Designing a minibinder against an HTH araC/xylS-type domain-containing protein

The target was an HTH araC/xylS-type domain-containing protein from Sinomicrobium sp. N-1-3-6.

Target sequence: MIVTFASEWLVRVYLNEHYRDATLSNQYLAAHFHVTARTLRNHFKREYGTTPHQYYSRLRVTHGLALMQQYHYTTRQVYDKIGYGDESSFRYALKQFRKNKAQ

Starting binder: SDEEEVEKLIRIFARHFLHIIKGPMSEERRERLYELVLPELMKQIKKYLKKKGKKFDEKKYRKKFRKVMKEEKKKIFN

Every structure and every effect described here comes from a computed prediction of the interface, not from measurement.

1. The first mutation was Ile20His, in binder helix 1. Ile20 lay against target Val13, Tyr14 and Glu17 and made a backbone hydrogen bond to target His18. The variant was predicted to be a far weaker hit than the starting design, which remained the baseline. It had no reliable placement on the target, suggesting that a polar ring suited this largely hydrophobic patch poorly.

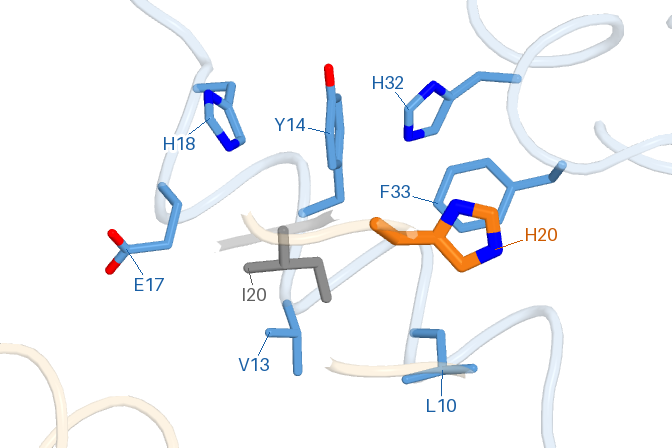
Binder Ile20His, with the old side chain gray, the new one orange, and target residues including Val13, Tyr14, Glu17 and His18 blue. Only one of the repeated predictions is pictured each time, with dashes for its possible hydrogen bonds; the discussion ignores those that don't recur across predictions.

2. His19Asp + Leu33Glu replaced binder residues that touched target His32 and Glu17, respectively. The pair made predicted binding much worse, and the baseline stood. No convincing complex emerged. Repulsion between the new Glu33 and target Glu17 was a plausible cause, although neither mutation was tested alone.

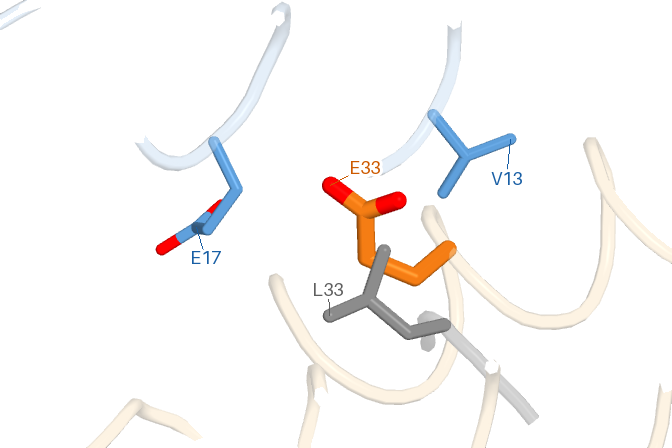
Binder Leu33Glu beside target Val13 and Glu17.

3. Ile12His changed a helix 1 residue that rested on target Val3. Relative to the baseline, this variant was expected to bind better, and it became the new baseline. His12 kept that contact and added a hydrogen bond to target Ser7. The gain probably came from pairing with a polar group that isoleucine's side chain could not engage.

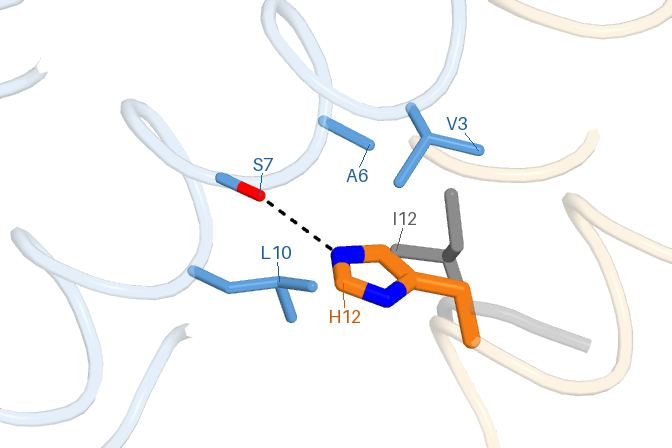
Binder Ile12His with target Val3, Ala6, Ser7 and Leu10.

4. His16Gln + Leu33Lys + Glu40Trp + Gln44Tyr spanned two binder helices. His16 had contacted target Leu10 and Phe33, while Leu33, Glu40 and Gln44 had met target Glu17, Trp9 and Ala6, respectively. The set sharply lowered predicted affinity and was dropped. The binder's position became uncertain, perhaps because two new aromatic rings crowded the interface along helix 2.

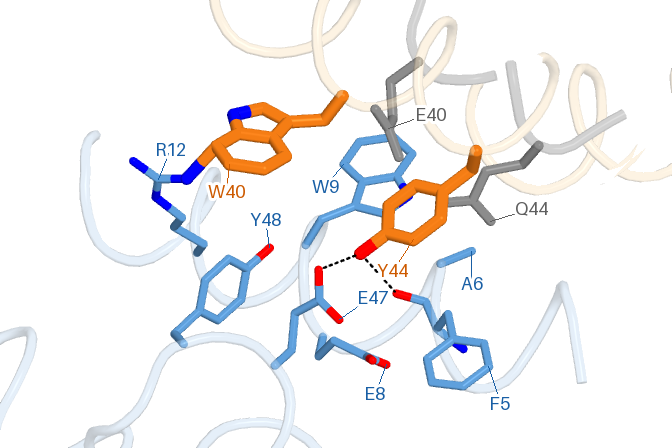
Binder Gln44Tyr + Glu40Trp near target Phe5, Ala6, Glu8, Trp9 and Arg12.

5. Next came Ile20Met + Val37Thr + Tyr48Phe + Phe77Leu. Binder Ile20 occupied the patch around target Val13, Val37 touched target Trp9, Tyr48 touched target Ile2, and Phe77 had no regular partner. Once these were made, the modelled interaction was badly undermined, so none was kept. Met20 still reached target Val13 and Tyr14 but lost Glu17 and the bond to His18, Thr37 only grazed target Trp9, and binder Leu33 left target Glu17. Phe48 kept its contact, and Leu77 gained none. Looser packing at several sites probably added up.

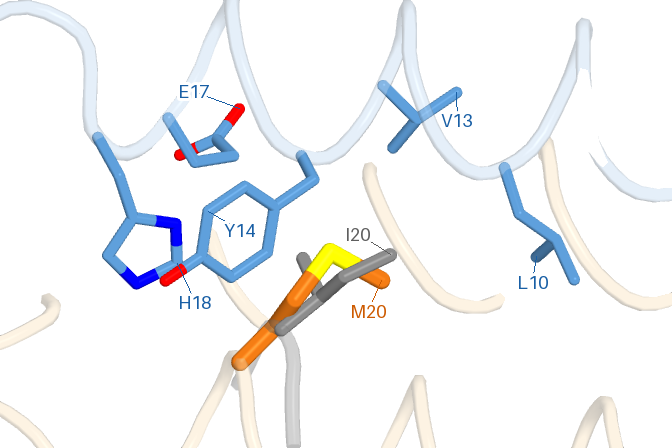
Binder Ile20Met among target Leu10, Val13, Tyr14, Glu17 and His18.

6. Phe13Leu + Arg29Ile replaced a ring nestled against target Ala6, Trp9 and Leu10 and an arginine salt-bridged to target Glu17. This binder was a far weaker predicted hit than the baseline and was set aside. It could not be placed with confidence. Losing the aromatic surface, the charge pair, or both could have been responsible.

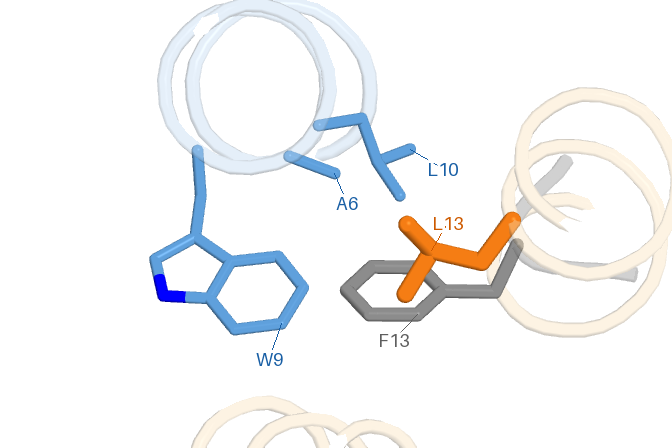
Binder Phe13Leu, overlaid on the baseline's pose, with target Ala6, Trp9 and Leu10.

7. Arg66Lys altered a helix 3 residue with no lasting target contact. The mutation made essentially no difference to predicted binding and was not carried forward. Lys66 also stayed clear of the target, so conserving the charge away from the interface presumably disturbed little.

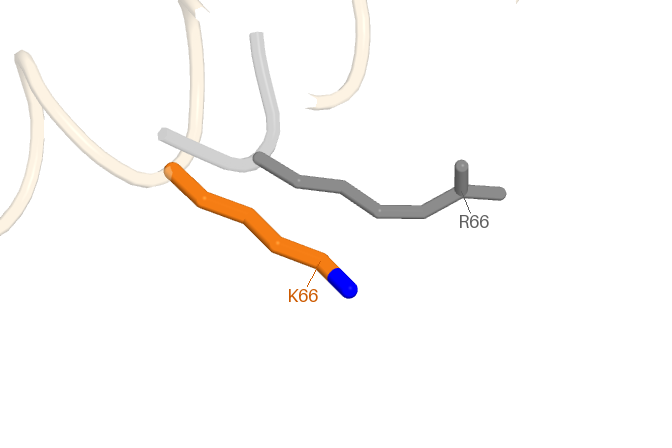
Binder Arg66Lys, with no target residue near enough to draw.

8. His12Arg + Phe13Met + Glu40Arg + Tyr48Arg followed. Binder His12 had engaged target Val3 and Ser7, Phe13 target Ala6, Trp9 and Leu10, Glu40 target Trp9, and Tyr48 target Ile2. The variant was expected to bind far worse than the baseline, which was retained. No dependable binding arrangement appeared. Three arginines were probably hard to accommodate on a mostly nonpolar surface, and the missing ring may also have mattered.

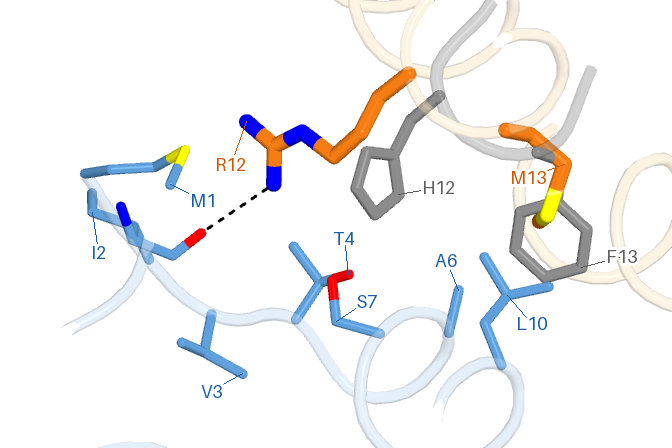
Binder His12Arg + Phe13Met near target Ile2, Val3, Ala6, Ser7 and Leu10.

9. Phe13Tyr + Leu36Phe enlarged two binder residues flanking target Trp9. Phe13 also touched target Ala6 and Leu10, and Leu36 target Val13. The pair greatly lowered computed affinity and was discarded. Tyr13 kept the same partners, whereas Phe36 lost target Val13. A buried hydroxyl or an ill-fitting ring at position 36 might have explained the drop.

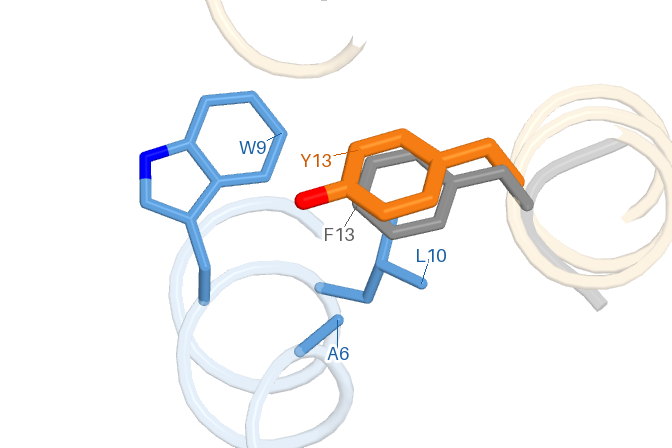
Binder Phe13Tyr beside target Ala6, Trp9 and Leu10.

10. Ile20Leu + Glu40Lys changed the residue meeting target Val13, Tyr14, Glu17 and His18, and another lying against target Trp9. With both in place, the predicted interaction was weakened, and the baseline stayed. The new residues preserved their predecessors' contacts, so the contacts did not explain the loss.

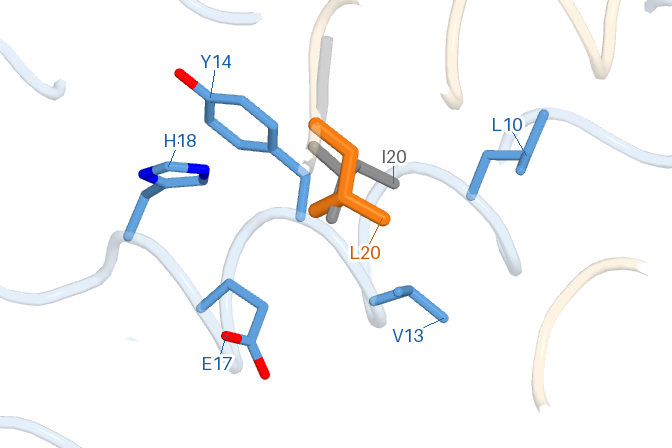
Binder Ile20Leu among target Leu10, Val13, Tyr14, Edited Glu17 and His18.

11. Lys52Glu reversed a helix 2 charge that had no consistent target partner. The result was a predicted hit comparable to the baseline, and it was not adopted. Glu52 found no partner either, and probably lay too far away for its charge to matter.

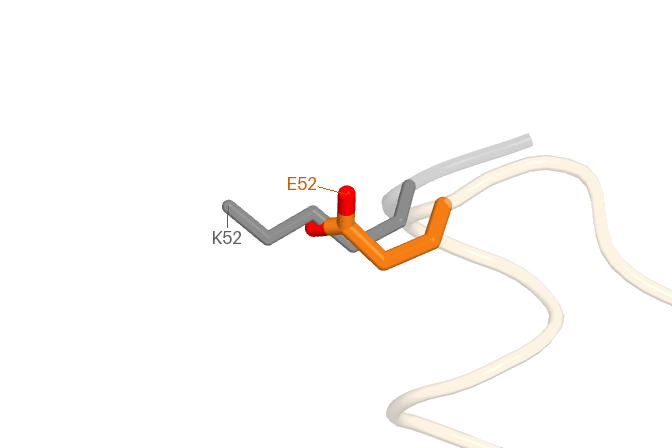
Binder Lys52Glu, with no target residue within drawing distance.

12. Leu9Met + His16Gly changed helix 1, where Leu9 touched target Ile2 and His16 leaned on target Leu10 and Phe33. The pair made predicted binding far better and joined His12 in the baseline. Met9 had no stable contact and Gly16 only brushed the histidine's former partners, but binder His12 now reached target Leu10, and binder His19 target Tyr14. Removing bulk at position 16 may have let the helix settle closer, although the two mutations were never separated.

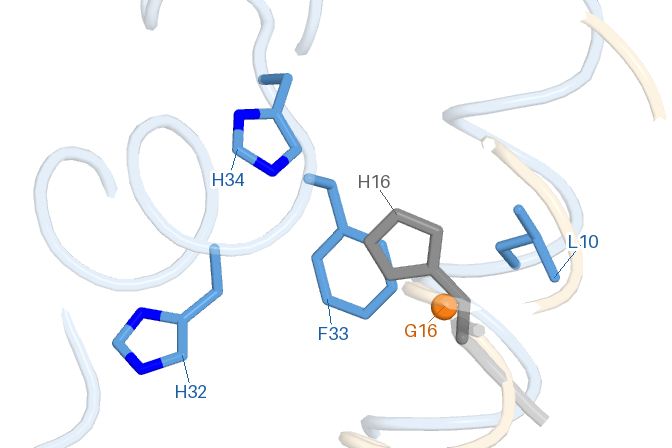
Binder His16Gly with target Leu10, His32, Phe33 and His34.

13. Lys8Glu + Glu40Lys reversed two binder charges. Lys8 had no persistent contact, and Glu40 lay on target Trp9. Relative to the baseline, the variant was expected to bind about the same, and it was not kept. Glu8 skimmed target Val3, while Lys40 still met target Trp9, suggesting that either side chain's methylene groups could serve there.

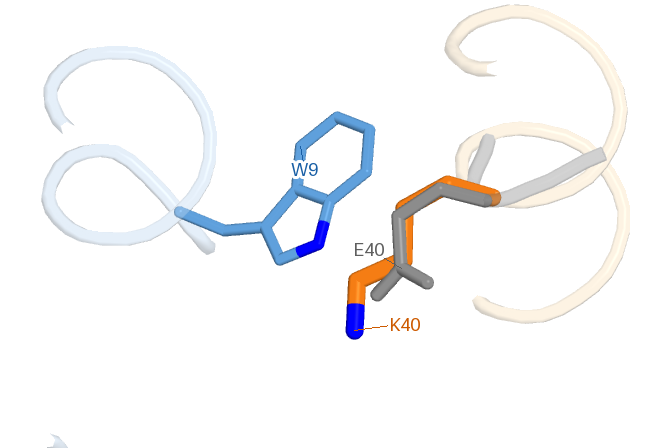
Binder Glu40Lys beside target Trp9.

14. The next variant was Lys8Arg + Ile20Phe + Lys22Ala + Leu36Met. Binder Lys8 was unengaged, Ile20 met target Val13, Tyr14 and His18, and Leu36 target Trp9 and Val13. Binder loop residue Lys22 touched target Tyr14 and hydrogen-bonded to target Tyr28. The set lowered predicted affinity steeply and was rejected. No trustworthy complex formed, possibly because Phe20 was too bulky or Ala22 could not replace the lysine's interactions.

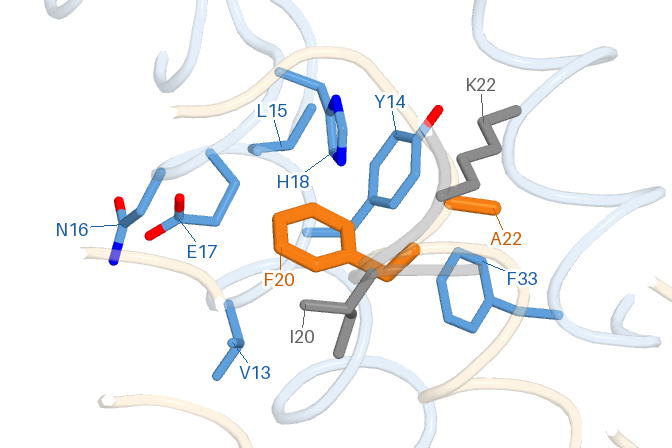
Binder Ile20Phe + Lys22Ala, overlaid on the baseline's pose, near target Val13, Tyr14, Glu17 and His18.

15. In Met9Asp + Phe13Trp + Glu40Asp + Gln44Glu, the old Met9 lacked a firm partner, Phe13 met target Ala6, Trp9 and Leu10, Glu40 target Trp9, and Gln44 target Ala6. After these mutations, the modelled interaction was severely undermined, and the baseline held. The binding geometry was unresolved. An oversized ring and new carboxylates near hydrophobic residues were both possible causes.

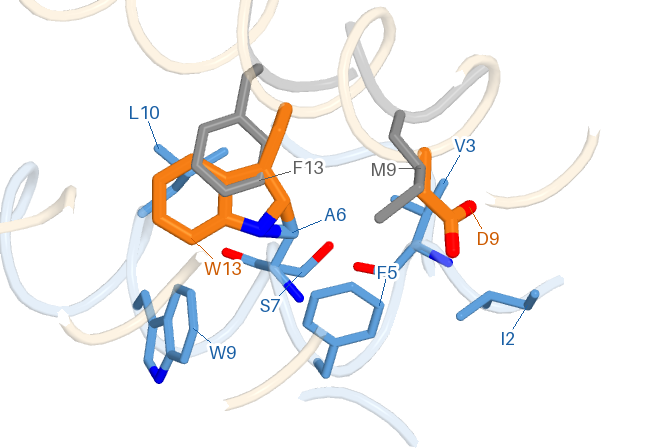
Binder Phe13Trp + Met9Asp near target Ile2, Phe5, Ala6, Trp9 and Leu10.

16. Gly16Leu + Ile20Tyr replaced the glycine lightly touching target Leu10 and Phe33 and the isoleucine at target Val13, Tyr14 and His18. This binder was predicted to be a much weaker hit and was abandoned. It found no well-defined position, plausibly because added bulk on successive turns held helix 1 off the target.

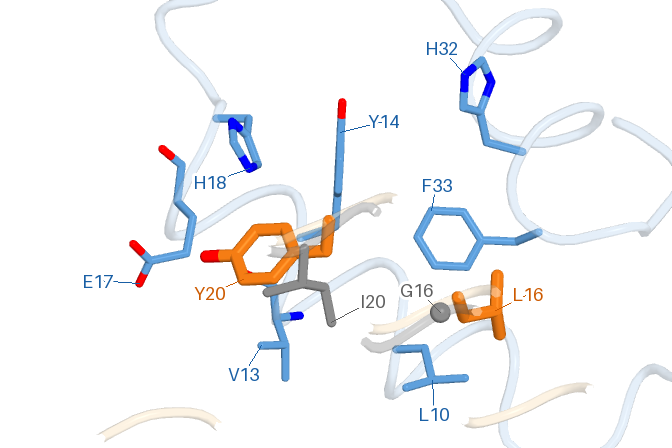
Binder Ile20Tyr + Gly16Leu, overlaid on the baseline's pose, near target Leu10, Val13, Tyr14 and Phe33.

17. Glu5Leu + Ile10Thr + Glu40Lys + Tyr61Pro involved all three binder helices. Of the old residues, only Glu40 regularly touched the target, at Trp9. The combination made predicted binding better and became the baseline. Leu5 gained target Phe5 and Lys40 retained target Trp9, while Thr10 and Pro61 had no steady partners and binder His12 lost target Leu10. The new hydrophobic contact was a plausible source of the gain, but no variant isolated it.

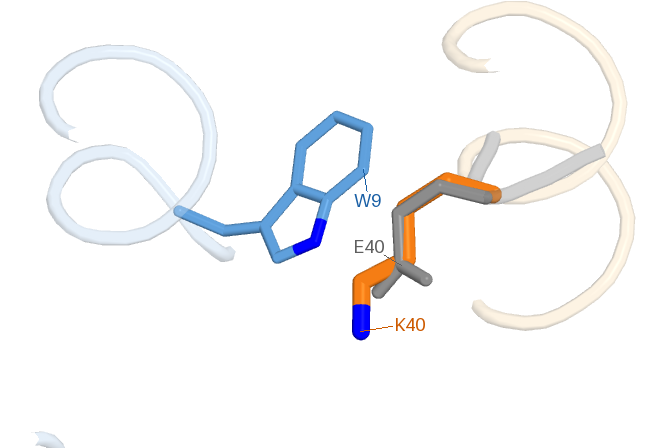
Binder Glu40Lys next to target Trp9.

The best design carried Glu5Leu + Leu9Met + Ile10Thr + Ile12His + His16Gly + Glu40Lys + Tyr61Pro. It was predicted to bind far better than the start, with a confidently modelled interface.

Final binder: SDEELVEKMTRHFARGFLHIIKGPMSEERRERLYELVLPKLMKQIKKYLKKKGKKFDEKKPRKKFRKVMKEEKKKIFN

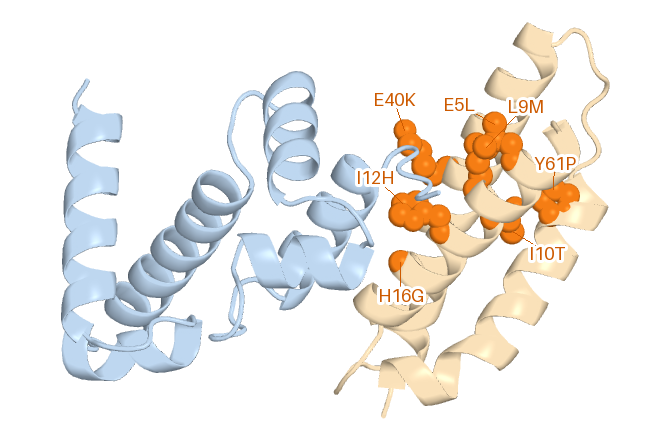
The whole final complex, with the target pale blue, the binder pale orange and side chains that differ from the start as orange spheres.

The predictions favored a closely fitted hydrophobic core: binder Phe13 against target Ala6, Trp9 and Leu10, and binder Ile20 against target Val13 and Tyr14, with a backbone hydrogen bond to target His18. Every variant replacing either fared worse, though only Ile20His was tested alone. Aliphatic Leu36 and Val37 covered target Trp9, alongside a long side chain of either charge at binder position 40. Nonpolar Leu5 and Met9 covered target Phe5 in the final model.

Around this core, the predictions favored binder His12 hydrogen-bonding to target Ser7 and, in company with Met9, glycine at position 16. The best design also held target Glu17 with positive Arg29 and nonpolar Leu33, while binder His19 and Arg15 hydrogen-bonded to the backbone of target His32 and to target His34, respectively. Judging mostly from combined mutations, the predictions disfavored larger rings at binder position 13, bulk at 16, aromatics at 20 or 36, and new charges at 9, 12, 19 or 33.